# Nanobody mutations against an aspartyl protease from Adonisia turfae

The nanobody covers a surface of the Adonisia turfae aspartyl protease built mostly from β-strands and neighboring loops, where nonpolar side chains lie among polar and basic ones. All structures and binding effects described here are predicted by computation; none is measured.

Target sequence, possibly a single domain: MAKDSTVAVATAPVAATATGVARVPIIQRRGGTPVIAVNFNGRRYPMILDTGASHTHITRAMANDLGINVVGQASVATASNSRAVVDVGYVESISVGNITHRNLPVSIGDAVPIGLLGNDVYKNFDVILQVNSVEFRPR

Starting nanobody: EVQLQASGGGLVQAGGSLRLSCAASRSIRDLNTMGWYRQAPGKQRELVASIASDGMEIYPDSVKGRFAISRDNAENTVYLQMNSLKPEDTAVYYCNTRDDDGNDFWGQGTQVTVSS

Predicted starting complex, target first:
Amino acid sequence: MAKDSTVAVATAPVAATATGVARVPIIQRRGGTPVIAVNFNGRRYPMILDTGASHTHITRAMANDLGINVVGQASVATASNSRAVVDVGYVESISVGNITHRNLPVSIGDAVPIGLLGNDVYKNFDVILQVNSVEFRPR
Amino acid sequence: EVQLQASGGGLVQAGGSLRLSCAASRSIRDLNTMGWYRQAPGKQRELVASIASDGMEIYPDSVKGRFAISRDNAENTVYLQMNSLKPEDTAVYYCNTRDDDGNDFWGQGTQVTVSS
């Protein structure tokens, strides 16, 4: 099954093909980097697909909206600071395309204006960038 | 299914150190997180340290600066180095892992007792 070449409404999951590949619409680009809709606890958020990020990062506003409790802190490298201390919390559910994680630890901070979707979510998938979509292919 | 084998507990005087080990039955590279929790009598189990698959280390304020978590992917083992131990650290320590589906797997506890 294939979607047409235009960006689909991001309120519905992208159907997988017979090979288990899921195609997720790109809803915008920030500096050339794709932004896709990701479900956190059933709510949709725009997330930068950042292949250089090892862990998923959400904004303080997202954490507050989702009711995420801080459980501790971590020291992380950032583009604007070689090291920053960030709060960490657990997200009950994260899903995008055919990928689902539960109880994933995420960093919380305001270094970026929207969240970064990191390799921790798609580590078991090949990520293929297309003109209007991203494909997640199981490895 | 992951089986976890925790070891390294014991009795130690305040100010002393212990190192806990947690060996996993399969590759820890594929697990979402591994970590240590503790439970003192009459209290709820609480996080002590966690290490995510990307190596991010998470500590609550109560142990930050005193405890250090690490992992050895070749040995499928996670360690907790506990320094500057206090009587308040007395508890049963459990190692834990969480897979990508959010399922928790727990090891048998190991007793840590810190005397004054």
């Amino acid at each position: 099954m294939a979607k047409d070449s235009t960006v689909a409404v991001a309120t519905a999951p992208v159907a997988a093909t017979a090979t288990g590949v899921a195609r997720v619409p790109i809803i915008q680009r920030r500096g050339g980097t794709p932004v896709i809709a990701v479900n956190f606890n059933g709510r949709r958020y725009p997330m930068i697909l950042d292949t250089g990020a090892s862990h998923t990062h959400i904004t303080r506003a997202m954490a507050n909206d989702l009711g995420i409790n801080v459980v501790g802190q971590a020291s992380v490298a950032t583009a604007s600071n070689s090291r920053a201390v960030v709060d960490v919390g657990y997200v009950e559910s994260i899903s995008v395309g055919n990928i689902t994680h539960r109880n994933l630890p995420v960093s919380i901070g305001d270094a970026v204006p929207i969240g970064l979707l990191g390799n921790d979510v798609y580590k078991n998938f090949d990520v293929i960038l297309q003109v209007n979509s991203v494909e997640f292919r199981p490895r | 299914e992951v089986q976890l084998q925790a070891s390294g507990g014991g009795l130690v005087q305040a100010g002393g150190s212990l190192r806990l080990s947690c060996a996993a039955s399969r590759s820890i590279r594929d697990l979402n997180t591994m970590g240590w929790y503790r439970q003192a009598p009459g209290k709820q189990r609480e996080l002590v340290a966690s290490i995510a698959s990307d190596g991010m280390e998470i500590y609550p304020d109560s142990v930050k600066g005193r405890f250090a978590i690490s992992r050895d992917n070749a040995e499928n083992t996670v360690y907790l180095q506990m320094n500057s131990l206090k009587p308040e650290d007395t508890a049963v320590y459990y190692c834990n892992t969480r897979d990508d589906d959010g399922n928790d797997f727990w090891g048998q506890g190991t007793q840590v007792t810190v005397s004054s």

Numbering runs sequentially along each chain and follows no antibody scheme. Each step mutates the best design so far and is compared with it.

## 1. I58->H

The CDR2 mutation I58->H is computed to be strongly unfavorable. I58 rests against target G72 and V88, whereas the histidine variant cannot be placed reliably. A polar ring probably suits this nonpolar patch poorly. The starting design is kept.

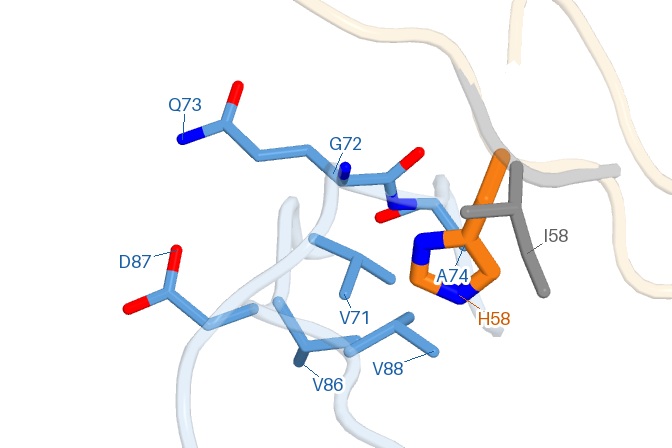
I58->H, laid onto the earlier pose near target G72 and V88, with the old side chain gray, the new one orange and target residues blue. The close-ups each come from a single predicted structure, whose polar contacts are dashed; the text follows the consensus of the predictions, so the two can differ.

## 2. M56->Q and D100->H

Together, M56->Q in CDR2 and D100->H in CDR3 give a strongly unfavorable computed result and are discarded. M56 lies against target H55, A74 and V88. D100 contacts target H101, hydrogen-bonds to R102 and N124, and forms a salt bridge with K123. The variant has no dependable pose; added polarity at 56, lost charge at 100, or both could be responsible.

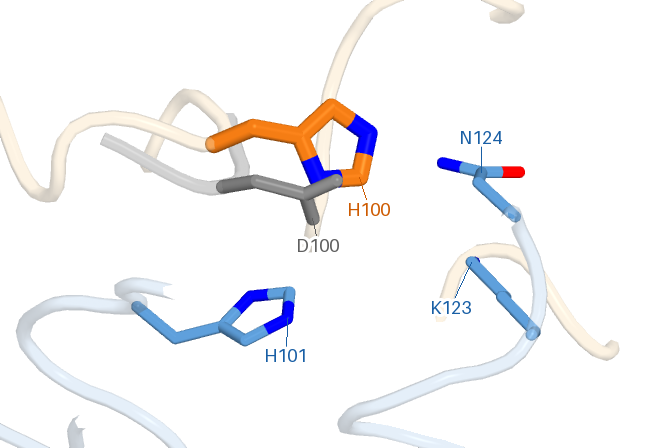
D100->H with target H101, K123 and N124.

## 3. D99->T

D99->T in CDR3 is computed to be favorable and is carried forward. D99 only grazes target R102, while T99 makes a backbone hydrogen bond with target N103. Binder N32 also gains hydrogen bonds to the backbone of target R102 and N103, and binder T33 meets target Y90. The neutral residue may help both loops settle against this strand.

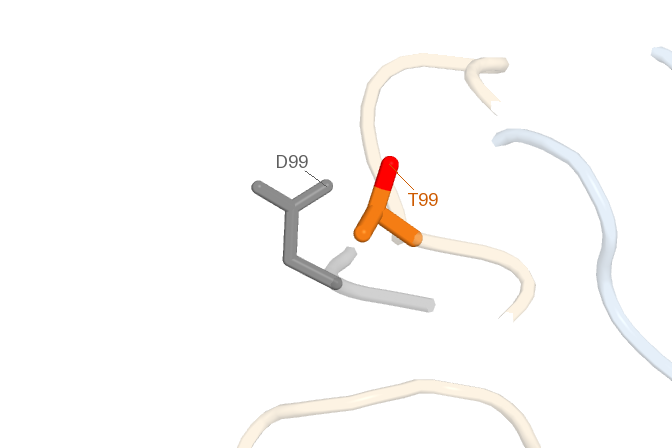
D99->T, with no target residue near enough to draw.

## 4. T33->Y

For T33->Y in CDR1, the computed effect is strongly unfavorable, so threonine stays. T33 hydrogen-bonds to target Y90 and sits against Y90 and P105. With tyrosine the binding geometry becomes uncertain, perhaps because the large ring does not fit there.

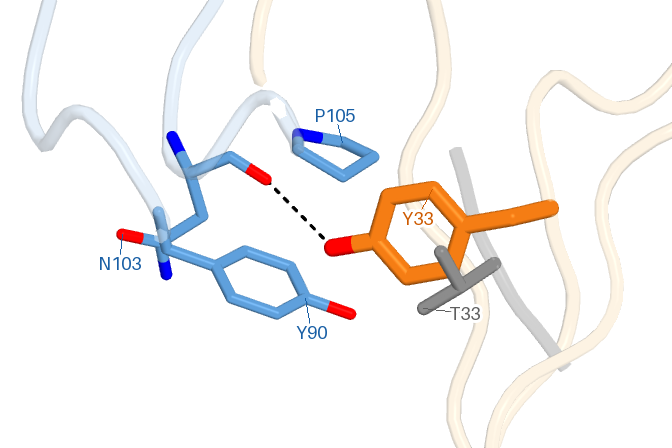
T33->Y with target Y90, N103 and P105.

## 5. E57->N

E57->N in CDR2 is computed to be unfavorable and is dropped. E57 only brushes target Q73 and A74, and the shorter, neutral asparagine yields no trustworthy pose. Such slight contacts do not explain the loss.

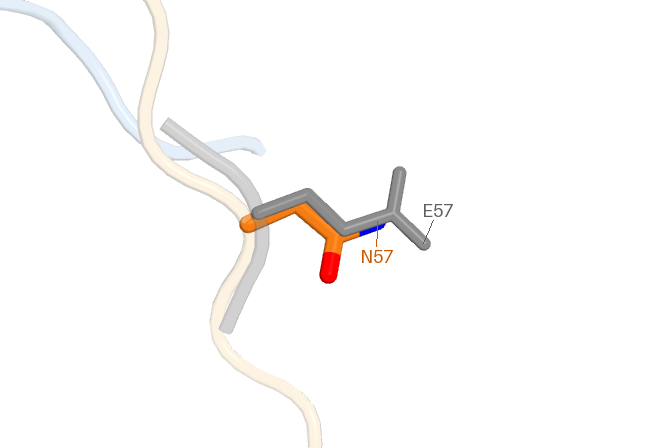
E57->N, with no target residue within drawing distance.

## 6. E57->Y

At the same position, E57->Y is computed to be strongly unfavorable. An aromatic ring offers more surface than the glutamate that skims target Q73 and A74, yet no reliable complex emerges. Glutamate remains.

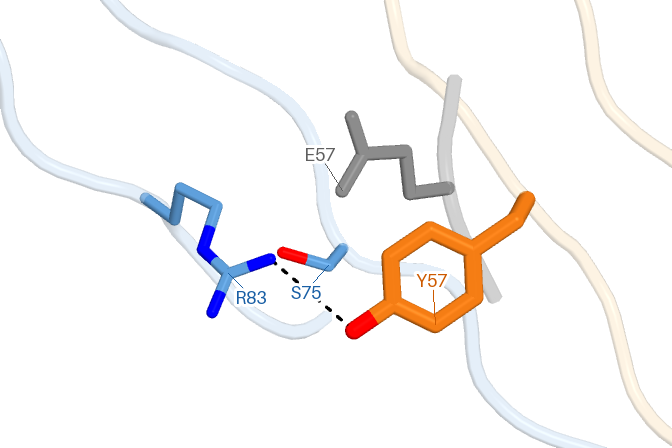
E57->Y with target S75 and R83.

## 7. E57->D

The computation also finds E57->D strongly unfavorable, leaving the best design so far unchanged. Aspartate keeps the charge, but the pose is again uncertain, so charge alone is insufficient. Glutamate may support the CDR2 conformation between binder M56 and I58, though its target contacts cannot show this.

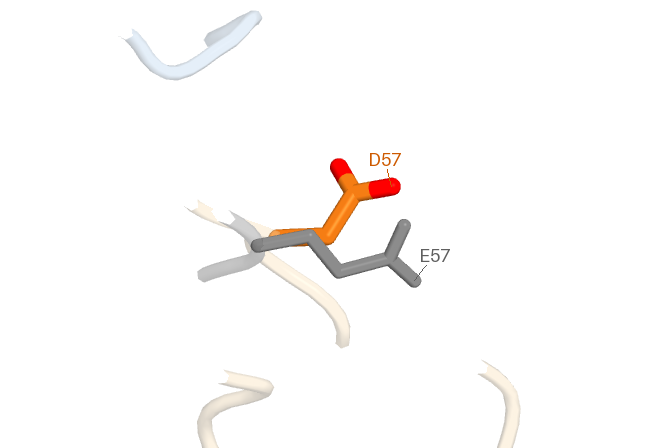
E57->D, with no target residue close enough to show.

## 8. T33->K and D54->S

Combining T33->K in CDR1 with D54->S in CDR2 is computed to be unfavorable, and the pair is set aside. Beforehand, T33 contacts target Y90 and P105, and D54 lies against target H55. The variant's placement is unresolved, and this step alone cannot separate the long, positive lysine from the loss of an acid.

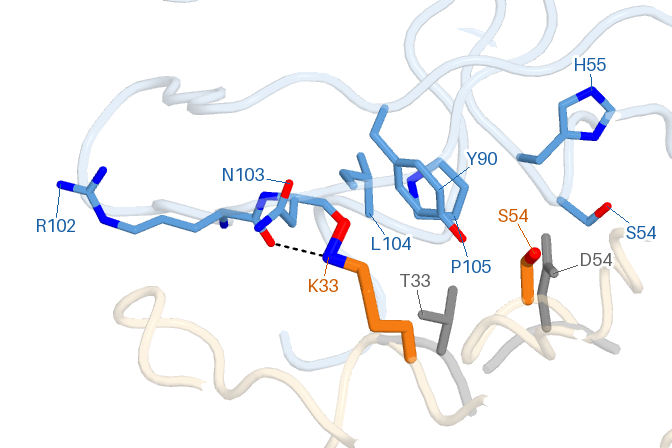
T33->K and D54->S with target S54, H55, Y90 and P105.

## 9. M56->F

M56->F has a strongly unfavorable computed effect and is rejected. The methionine's contacts with target H55, A74 and V88 give way to an uncertain pose. Phenylalanine is also nonpolar, which suggests that this site needs methionine's flexible shape as well.

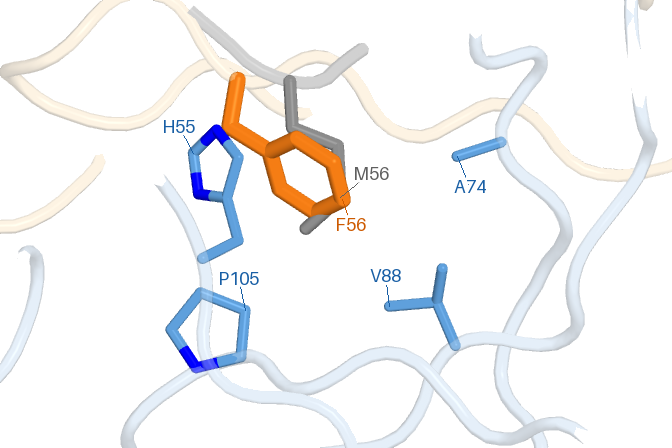
M56->F with target H55, A74, V88 and P105.

## 10. G102->N

In CDR3, G102->N is computed to be strongly unfavorable, so glycine is retained. Binder G102 makes only glancing contact with target R102 and N103, and the variant cannot be positioned with confidence. The loop may need a backbone conformation that glycine adopts most easily.

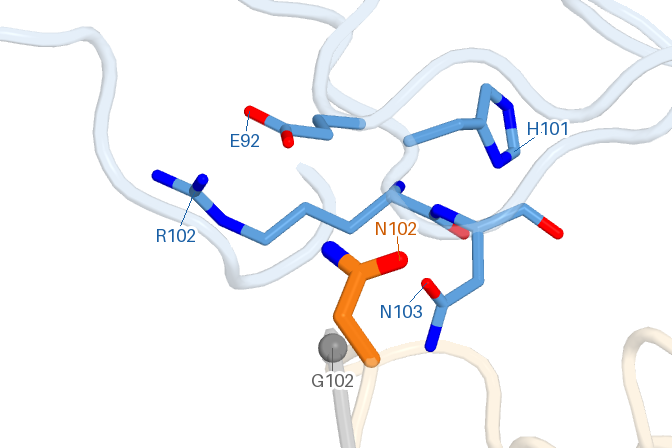
G102->N, laid onto the earlier pose near target H101, R102 and N103.

## 11. D54->S

On its own, D54->S is computed to be favorable and joins T99 in the best design so far. Serine keeps the contact with target H55, while hydrogen bonds from binder N32 to the target N103 backbone and from binder D100 to target H101 disappear. The contacts do not explain the gain, although a neutral side chain may cost less to shield from water. The result points to lysine at 33 as the liability in step 8.

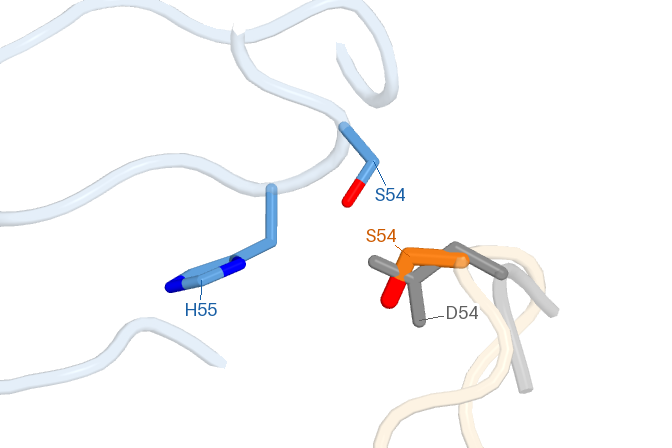
D54->S with target S54 and H55.

## 12. T33->D and D104->K

The pair T33->D in CDR1 and D104->K in CDR3 is computed to be strongly favorable, and both are carried forward. T33 lies against target Y90 and P105 at this point; D33 leaves P105 but keeps the Y90 contact and hydrogen-bonds to it. Binder N32 regains its bond to the target N103 backbone and now touches target L104. Binder position 104 has no persistent target contact before or after.

A short carboxylate is a plausible partner for a tyrosine hydroxyl, but K104 could act indirectly, so neither mutation can take the credit alone.

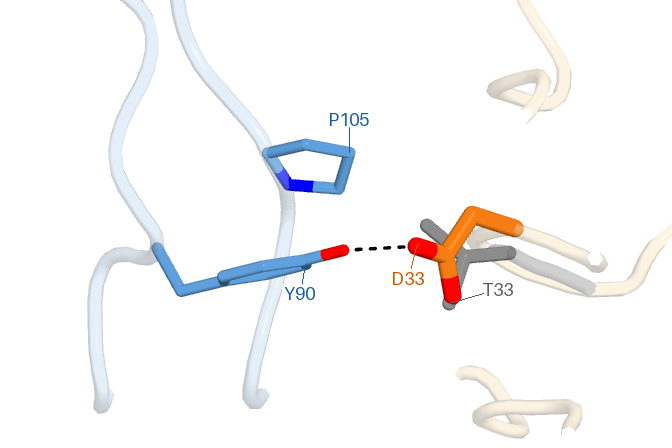
T33->D with target Y90 and P105.

## 13. R29->E and R98->T

R29->E in CDR1 with R98->T in CDR3 is computed to be roughly neutral and is not adopted. Position 29 loses its faint contact with target K123. R98 lies against target Y90 and hydrogen-bonds to it, whereas T98 merely brushes target R102 and N103. Binder S53 also loses its hydrogen bond to target K123. Either these contacts contribute little or the mutations offset each other.

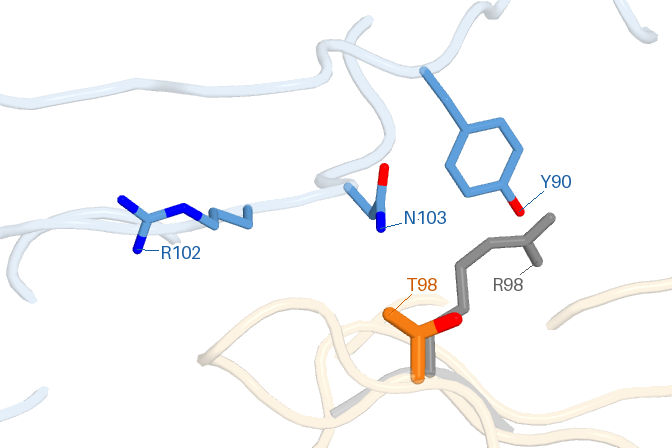
R98->T with target Y90, R102 and N103.

## 14. S53->A

S53->A in CDR2 makes little computed difference, and serine stays. Removing the hydroxyl reduces a hydrogen bond with target K123 to a slight touch. That bond appears dispensable, possibly because water serves the lysine equally well.

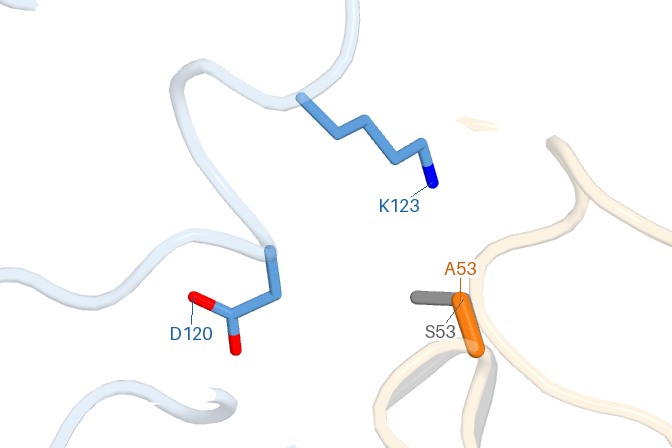
S53->A with target D120 and K123.

## 15. G102->D

G102->D is computed to be unfavorable and is not kept. Glycine now makes a backbone hydrogen bond with target N103; aspartate also bonds to N103 and adds contact with target R102. As with asparagine, the cost may lie in loop conformation, which even an acid beside an arginine does not repay.

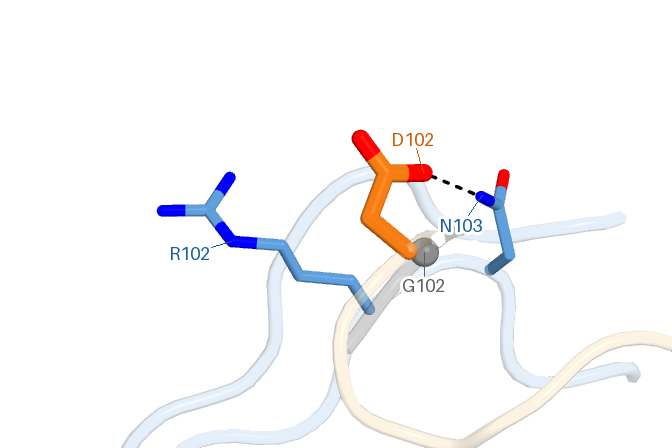
G102->D with target R102 and N103.

## 16. M56->A

Shortening the side chain by M56->A is strongly unfavorable in the computation, so methionine stays. M56 now spans target H55, A74, V88 and P105, and the alanine variant has no reliable placement. Alanine presumably leaves the site underfilled; taken with phenylalanine, this suggests a close requirement for size and shape.

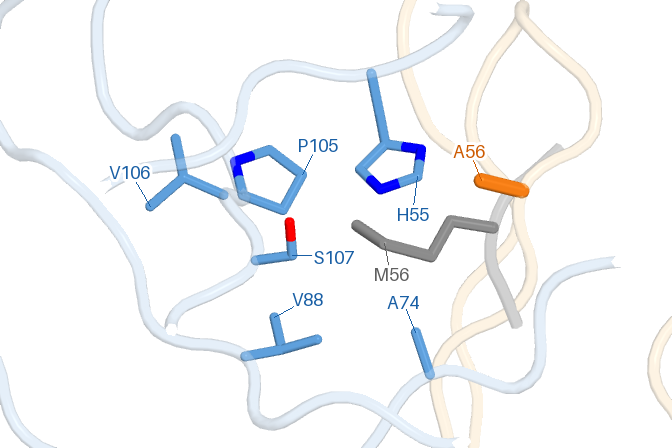
M56->A with target H55, A74, V88 and P105.

## 17. R98->Y

The computed outcome of R98->Y is unfavorable, and arginine is retained. Tyrosine gives up target Y90 to rest against N103, while binder S50 gains a hydrogen bond to Y90. Binder N32 and G102 both lose their hydrogen bonds to target N103. Because threonine also leaves Y90 in step 13 without a net penalty, disruption around N103 is the likelier cause.

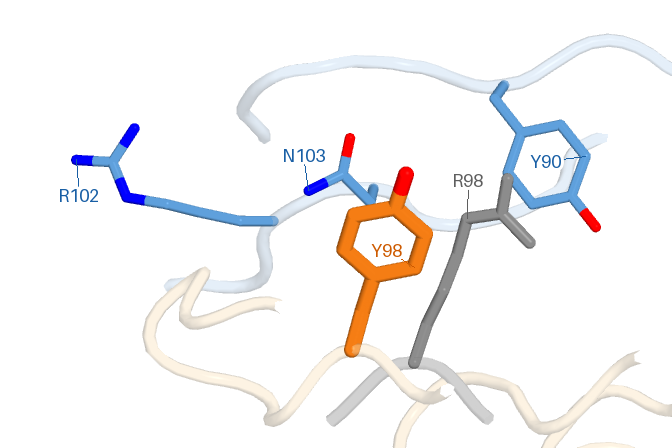
R98->Y with target Y90, R102 and N103.

## 18. D30->N and I58->S

D30->N in CDR1 together with I58->S in CDR2 is computed to be strongly unfavorable, and neither is kept. D30 only skims target K123 and N124, while N30 makes a backbone hydrogen bond with K123. I58 covers target G72, V88 and P105, but serine reaches only V88. Binder R98 gains a hydrogen bond to target N103, and binder N32 loses contact with target L104. Lost nonpolar contact at 58 would agree with step 1, though the mutations are not separated.

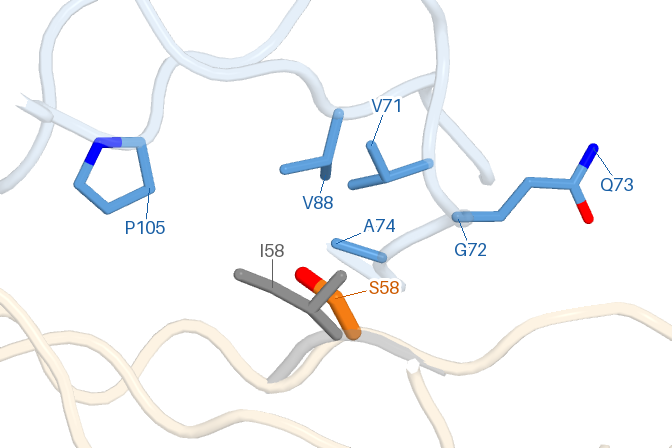
I58->S with target G72, V88 and P105.

## The best design and what the target favors

The best design comes from step 12 and carries T33->D, D54->S, D99->T and D104->K. Its predicted binding is much more favorable than that of the start, and its interface is modelled with confidence.

Final nanobody: EVQLQASGGGLVQAGGSLRLSCAASRSIRDLNDMGWYRQAPGKQRELVASIASSGMEIYPDSVKGRFAISRDNAENTVYLQMNSLKPEDTAVYYCNTRTDDGNKFWGQGTQVTVSS

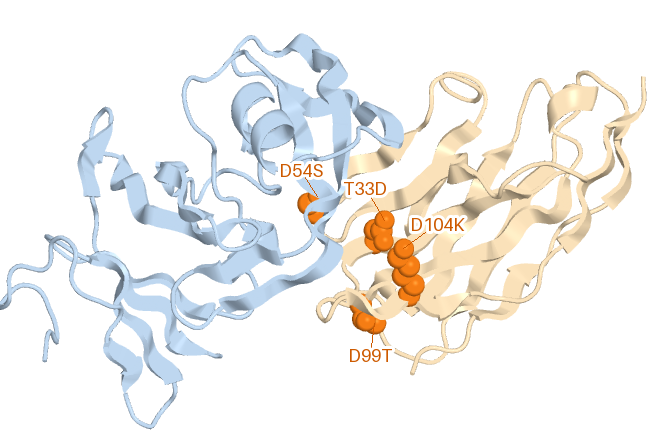
The whole final complex, with the target pale blue, the binder pale orange and side chains that differ from the start as orange spheres.

The predictions favor flexible methionine at binder position 56 and branched, nonpolar isoleucine at 58, covering the target patch around A74, V88 and P105. Beside them, binder Y59 and K64 hydrogen-bond to target Q73, and binder L47 meets target V71, although none of these is varied.

The polar part of the interface joins binder N32, D100 and G102 to target R102 and N103 through backbone hydrogen bonds, while binder D33 and R98 engage target Y90. The predictions favor a short acid at 33, tested only together with K104, and small, neutral hydroxyl side chains at 54 and 99. The bond from binder S53 appears optional.

The computed results argue against tyrosine or lysine at 33, tyrosine at 98, a ring or a very short side chain at 56, and polar residues at 58. They also favor keeping E57 and G102, whose replacements are unfavorable even though these residues make only modest contact with the target.